The target was the carrier domain of the nonribosomal peptide synthetase vlms from Lecanicillium sp.

Target sequence: GSCRTTLGKVAADIFEMNVETLDWDMSFIQMGGDSILAIDFIVRCRDEGIWVDMMDLLTVDTLAELADSIDEQN

Starting antibody Fv, with heavy (HC) and light (LC) chains each numbered sequentially: VH: QVQLQESGPGLVKPSETLSLTCTVSGFSVSYGIWHWVRQAPGKGLEWLGVIGGKGTTIYNTPFTSRLTISVDTSKNQFSLKLSSVTAADTAVYYCARSVIGLFYHWGQGTLVTVSS VL: EIVLTQSPDFQSVTPKEKVTITCRASQSVEAYLHWYQQKPDQSPKLLIKHASELESGIPSRFSGSGSGTDFTLTINSLEAEDAATYYCQQSASALYTFGQGTKLEIK

The two are predicted to dock like this:
Amino acid sequence: GSCRTTLGKVAADIFEMNVETLDWDMSFIQMGGDSILAIDFIVRCRDEGIWVDMMDLLTVDTLAELADSIDEQN
Amino acid sequence: QVQLQESGPGLVKPSETLSLTCTVSGFSVSYGIWHWVRQAPGKGLEWLGVIGGKGTTIYNTPFTSRLTISVDTSKNQFSLKLSSVTAADTAVYYCARSVIGLFYHWGQGTLVTVSS
Amino acid sequence: EIVLTQSPDFQSVTPKEKVTITCRASQSVEAYLHWYQQKPDQSPKLLIKHASELESGIPSRFSGSGSGTDFTLTINSLEAEDAATYYCQQSASALYTFGQGTKLEIK
């Protein structure tokens, strides 16, 4: 779906990696994210119409679970 | 539908530990974002902290030394322990689930009175 | 800590009139500001998400506006069932906070 496509593109850009090599079973923190990168991630996602919560980004175990949570809200 | 229910003692003595459990039904505790929020009599809502399904926690600053939130996946529950309580900790305690920063699901609340 | 200050603390209102409640944040929360209704002896109920998005099932007489630090909840034609306490909540930081609440009573 469109949520994972957008999340993956933004994460790949932020972590300077190929979106196809993104490990969806890692958390934002495990990928090297911090509070500064979290703000950047959230802003970029919102520009694409996707609401990402700071607490969720820091506490959810995997990007896959984050995507599922966002899709549930729809 | 996701349902949450608080349980635990309604009376706790000063200096002791307040202990509450939230039983979750209709959803696996492993996949949610779970909160404790309290409300002193006649006062507003106060966010205490959160736990993710695999145990990552964030606590509100005033509670970092006294608050422990934990999850028990085998019972589909999460819990709160607040140590060294005083009368100021008397409140209705709610467990709640958030989805992207929004509190969609709340328990009914349970009053805990701190009194000697 | 992001402090949310609501105004007024209390308001006694007449049915069918317009009611406005404000929430001011101590620093920008962008649009991560949400509104809840709490009736006596009940859990809070989500009304407005992201400053202005009406939650499914909430009557259209409720609306929200604002961004940054200044936010408004409006009830366009108050009904008796709207007597409750209203709270704003921010999710812009990893430490959520609530406003102190605004209690509405019907005259």
């Amino acid at each position: 779906g469109s949520c994972r496509t957008t999340l993956g593109k933004v994460a790949a850009d932020i972590f300077e990696m190929n979106v196809e090599t993104l490990d969806w079973d890692m958390s934002f923190i495990q990928m090297g994210g911090d509070s500064i990168l979290a703000i950047d991630f959230i802003v970029r996602c919102r520009d694409e119409g996707i609401w990402v919560d700071m607490m969720d980004l820091l506490t959810v175990d995997t990007l896959a679970e984050l995507a599922d949570s966002i899709d549930e809200q729809n | 539908q996701v349902q949450l229910q608080e349980s635990g003692p309604g009376l706790v003595k000063p200096s002791e530990t307040l202990s509450l459990t939230c039983t979750v039904s209709g959803f696996s505790v492993s996949y949610g974002i779970w909160h404790w929020v309290r409300q002193a009599p006649g006062k507003g809502l106060e966010w205490l902290g959160v736990i993710g399904g695999k145990g990552t926690t964030i606590y509100n600053t005033p509670f970092t030394s006294r608050l422990t939130i934990s999850v028990d996946t085998s019972k589909n529950q999460f819990s709160l322990k607040l140590s060294s309580v005083t009368a100021a900790d008397t409140a209705v305690y709610y467990c709640a689930r958030s989805v992207i920063g929004l509190f969609y699901h709340w328990g009914q609340g349970t009053l805990v009175t701190v009194s000697s | 800590e992001i402090v949310l200050t609501q105004s007024p603390d209390f308001q006694s209102v007449t049915p069918k009139e317009k009611v406005t409640i404000t929430c001011r944040a101590s620093q920008s929360v962008e649009a991560y500001l949400h509104w809840y209704q709490q009736k006596p002896d009940q859990s809070p109920k989500l009304l407005i998400k992201h400053a202005s998005e009406l939650e499914s099932g909430i009557p259209s007489r409720f609306s929200g506006s604002g961004s940054g630090t200044d936010f408004t909840l409006t009830i366009n034609s108050l009904e008796a069932e709207d007597a409750a306490t209203y709270y704003c909540q921010q999710s812009a930081s990893a430490l959520y906070t609530f406003g102190q609440g605004t209690k509405l009573e019907i005259k």

Nothing was measured in the laboratory; all structures and effects on binding were computed.

The first step, LC E30D, shortened a glutamate in CDR-L1 that formed a salt bridge with target R46. The change was predicted to be neutral for binding. Aspartate kept the bridge, which suggested that either acid could reach the arginine. Hydrogen bonds appearing elsewhere brought no clear benefit, and the starting design remained the parent sequence.

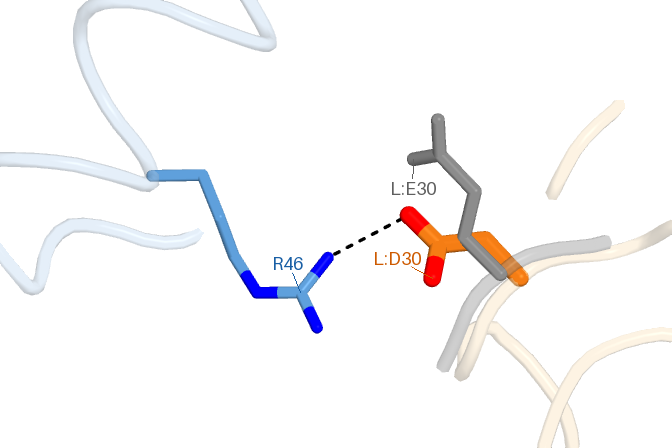
LC E30D beside target R46, with the old side chain in gray, the new one in orange and the target in blue. The close-ups each come from a single predicted structure, whose polar contacts are dashed; the description keeps to bonds found in a majority of the models.

HC G101R replaced a CDR-H3 glycine that only grazed target D53 and D56. With this substitution, affinity was expected to fall sharply. The arginine could not be placed reliably, so its contacts were unknown; possibly the site had no room for it, however attractive the nearby acids. Glycine stayed.

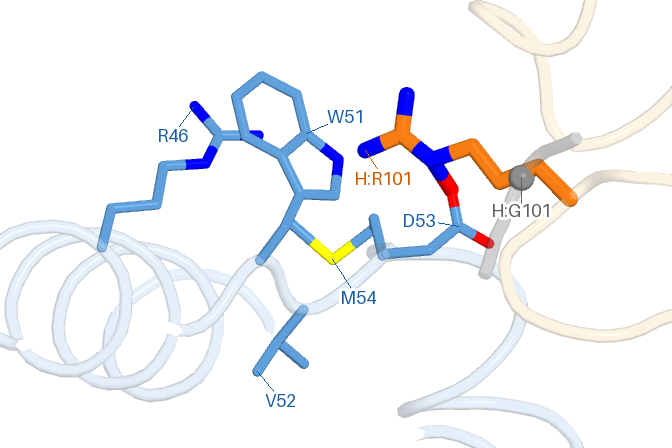
HC G101R with target R46, W51, V52, D53 and M54.

HC Y31K exchanged a CDR-H1 tyrosine in marginal contact with target E65. According to the prediction, it made the binder far better at holding the target. Lysine also made little contact with E65, while HC V99 gained packing against target E72. A positive charge near an acidic surface may have helped at a distance, although no salt bridge appeared. The substitution entered the parent sequence.

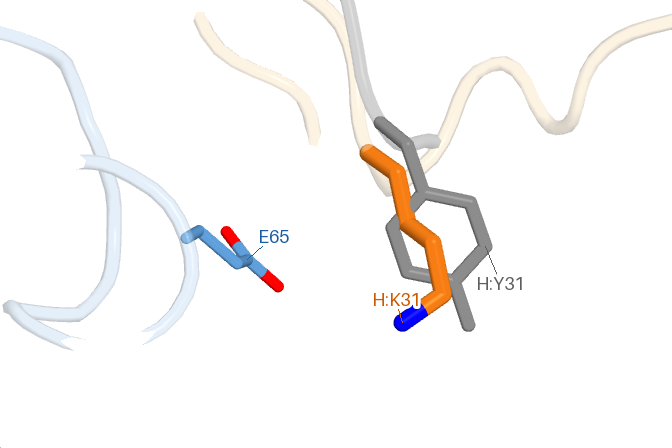
HC Y31K near target E65.

LC Y32F removed the hydroxyl from a CDR-L1 tyrosine that lay against target W51, V52 and D53 and hydrogen-bonded to the V52 backbone. Grafting it onto the parent sequence greatly loosened the modelled grip. Phenylalanine touched target I42 and W51 but lacked the hydrogen bond, and CDR-H3 lost several contacts. The hydroxyl probably anchored the ring in a position that suited the neighboring loops, and tyrosine was retained.

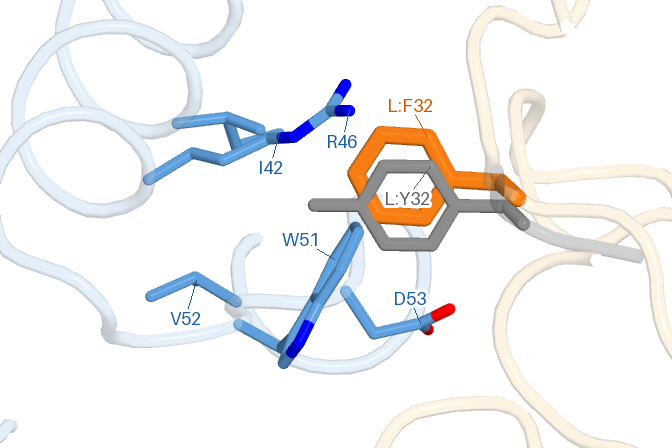
LC Y32F among target I42, R46, W51, V52 and D53.

HC I33V trimmed one carbon from a CDR-H1 isoleucine that rested on target D56 and V60. The model suggested that this severely hindered recognition. Valine merely brushed target D56, T59 and V60, and CDR-H3 lost contacts, including a backbone hydrogen bond from HC G101 to target D53. The side chain was apparently too short for the gap and was not adopted.

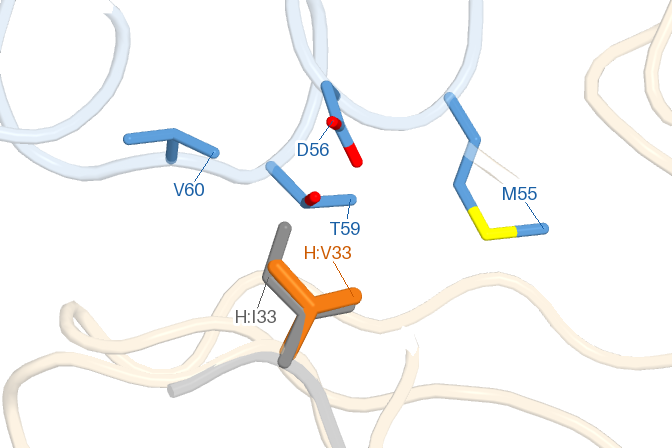
HC I33V with target M55, D56, T59 and V60.

The next step repeated LC E30D, now alongside HC K31, where the glutamate had no persistent target contact. The change was again computed to be neutral for binding. Aspartate formed a salt bridge with target R46, which implied that this pairing added little net stability. The parent sequence kept glutamate.

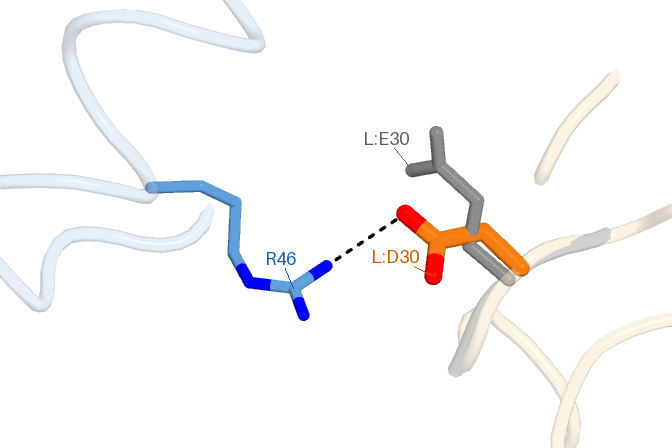
LC E30D and target R46.

LC Y96L replaced a CDR-L3 tyrosine that hydrogen-bonded to target D53 and packed against target M55. With leucine there, affinity was expected to increase. Leucine kept the M55 contact and gave up the hydrogen bond. Although some packing was lost elsewhere, HC I33 now reached M55, and the HC G101 backbone bonded to target D56. The smaller nonpolar side chain may have let the loops settle better around the methionine. It was carried forward.

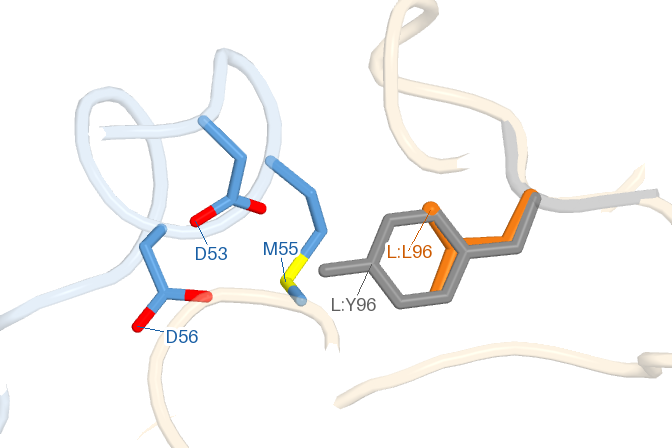
LC Y96L with target D53, M55 and D56.

HC K54L altered a CDR-H2 lysine that met target D61 through packing and a backbone hydrogen bond. The prediction was a binder much worse at holding the target. Leucine preserved both interactions, though two CDR-H3 contacts disappeared. The local contacts thus did not explain the result; loss of positive charge beside the aspartate was a plausible cause. Lysine remained.

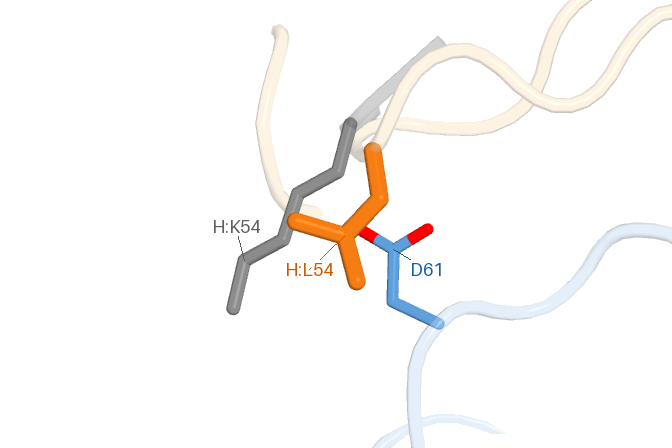
HC K54L beside target D61.

HC G53K put a lysine in place of the adjacent glycine, which scarcely reached target D61. Adding it to the parent sequence weakened the predicted grip drastically. No dependable pose emerged to show why. The loop may have needed the small size or backbone freedom of glycine more than another charge, and the substitution was dropped.

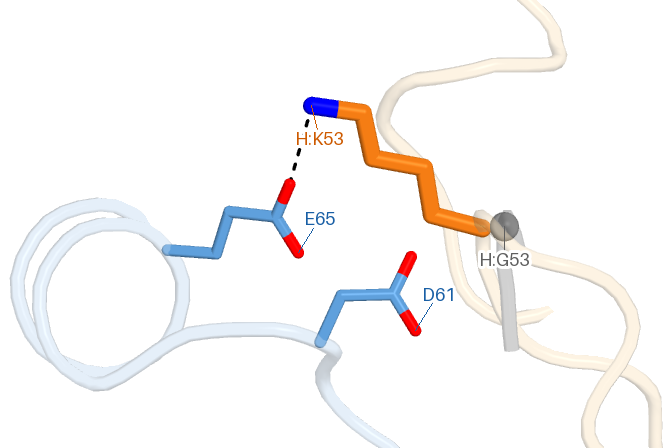
HC G53K with target D61 and E65.

HC I100T changed a CDR-H3 isoleucine nestled among target W51, V52, S69 and I70. The model indicated strongly impaired recognition. Threonine touched target I70 and Q73 and made a backbone hydrogen bond to target D56, while HC G101 lost its own bond to that residue. The smaller, more polar side chain probably filled this largely hydrophobic site poorly, and isoleucine was kept.

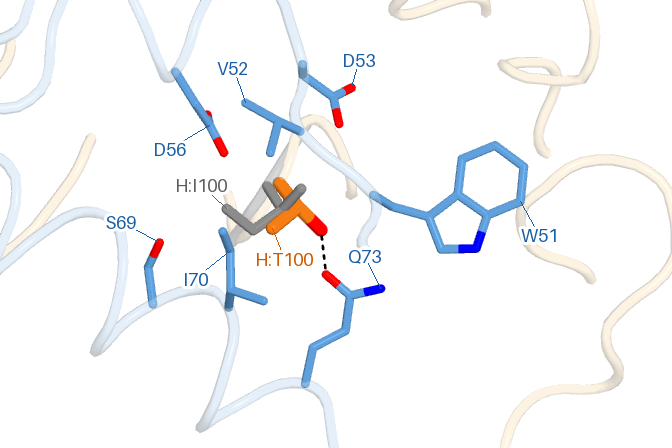
HC I100T among target W51, V52, D56, S69, I70 and Q73.

HC I33Q returned to the CDR-H1 isoleucine, which by now contacted target M55, T59 and V60. The change was predicted to help binding. Glutamine retained only the M55 contact, and LC A94 gained one with target M54, so the contacts offered no clear explanation. Taken with the valine result, this hinted that reach mattered more than hydrophobicity, though the two were tried in different backgrounds. Glutamine joined the parent sequence.

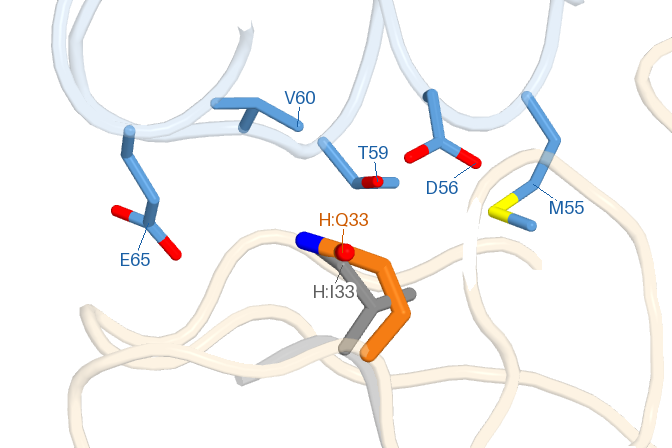
HC I33Q with target M55, D56, T59, V60 and E65.

HC I100N placed an amide where isoleucine still lay against target W51, V52, S69 and I70. In this case, affinity was expected to decrease. Asparagine hydrogen-bonded to target W51, D53, D56, S69 and Q73, mostly through backbone atoms, and packed against I70 and Q73. Polar groups must shed water on burial, and these bonds probably failed to repay that cost and the lost nonpolar packing. Isoleucine again stayed.

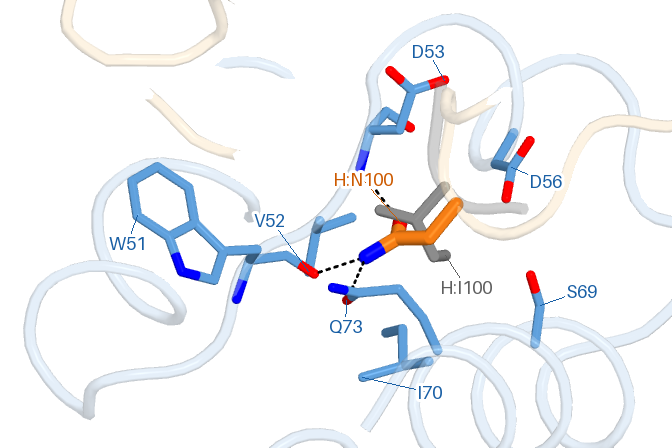
HC I100N among target W51, V52, D53, D56, S69, I70 and Q73.

HC V99I enlarged a CDR-H3 valine that sat against target S69, E72 and Q73. According to the prediction, the binder was about as good at holding the target as before. Isoleucine kept E72 and Q73 and added a backbone hydrogen bond to Q73, but lost S69. The gains and losses seemed to cancel, and valine was retained.

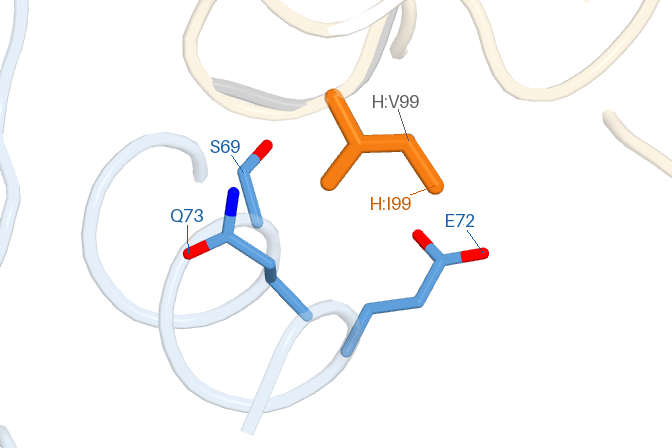
HC V99I beside target S69, E72 and Q73.

LC S93A removed the hydroxyl from a CDR-L3 serine that only skimmed target M54. Grafted onto the parent sequence, it left the computed grip essentially unchanged. Alanine was just as peripheral, and neighboring LC A94 lost its M54 contact. The hydroxyl appeared unimportant, and the substitution was not kept.

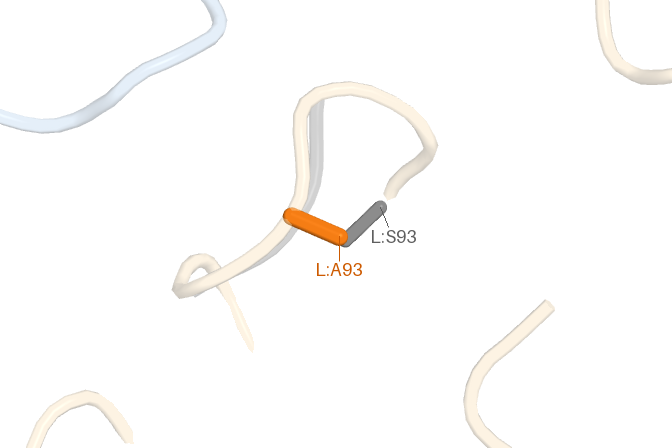
LC S93A, with no target residue near enough to be shown.

LC A94V added bulk to a CDR-L3 alanine that touched target M54. The model suggested no appreciable effect on recognition. Valine made only glancing contact with target M54, M55 and L58, so its extra carbons apparently found no pocket to fill. The parent sequence was unchanged.

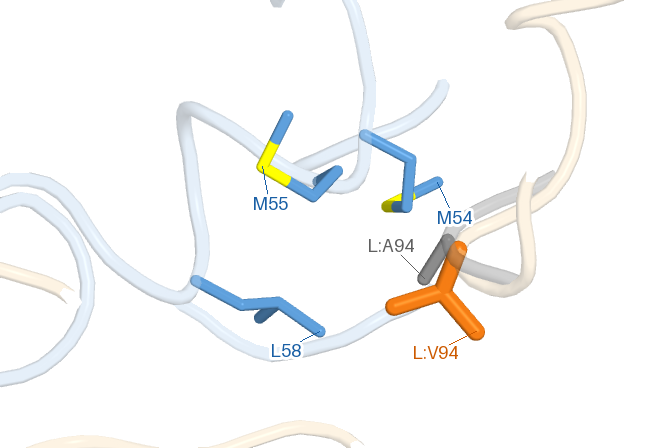
LC A94V near target M54, M55 and L58.

The best design of the series combined HC Y31K/I33Q with LC Y96L. Its interface was modelled with confidence, and it was predicted to bind far better than the start.

Final sequence: VH: QVQLQESGPGLVKPSETLSLTCTVSGFSVSKGQWHWVRQAPGKGLEWLGVIGGKGTTIYNTPFTSRLTISVDTSKNQFSLKLSSVTAADTAVYYCARSVIGLFYHWGQGTLVTVSS VL: EIVLTQSPDFQSVTPKEKVTITCRASQSVEAYLHWYQQKPDQSPKLLIKHASELESGIPSRFSGSGSGTDFTLTINSLEAEDAATYYCQQSASALLTFGQGTKLEIK

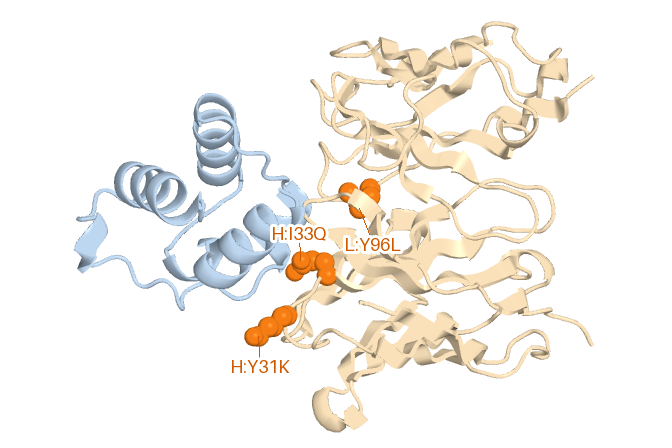
The final complex, with the target in pale blue, the binder in pale orange and the side chains that differ from the start as orange spheres.

Overall, the predictions favored nonpolar packing around target W51 and M55, with positive charge near the target's acids. HC 100 did best as isoleucine against target W51, V52 and I70, and LC 32 as tyrosine, with its hydrogen bond to the target backbone. Around M55, the preferred residues were leucine at LC 96 and glutamine at HC 33. Lysines at HC 31 and HC 54 suited target E65 and D61, respectively.

The predictions disfavored long, charged replacements for HC G53 and G101, small polar residues at HC 100, a shorter side chain at HC 33, and loss of the LC Y32 hydroxyl or the HC K54 charge. Conservative substitutions at LC 30, LC 93, LC 94 and HC 99 were tolerated without gain, and extra hydrogen bonds alone were a poor guide to predicted affinity.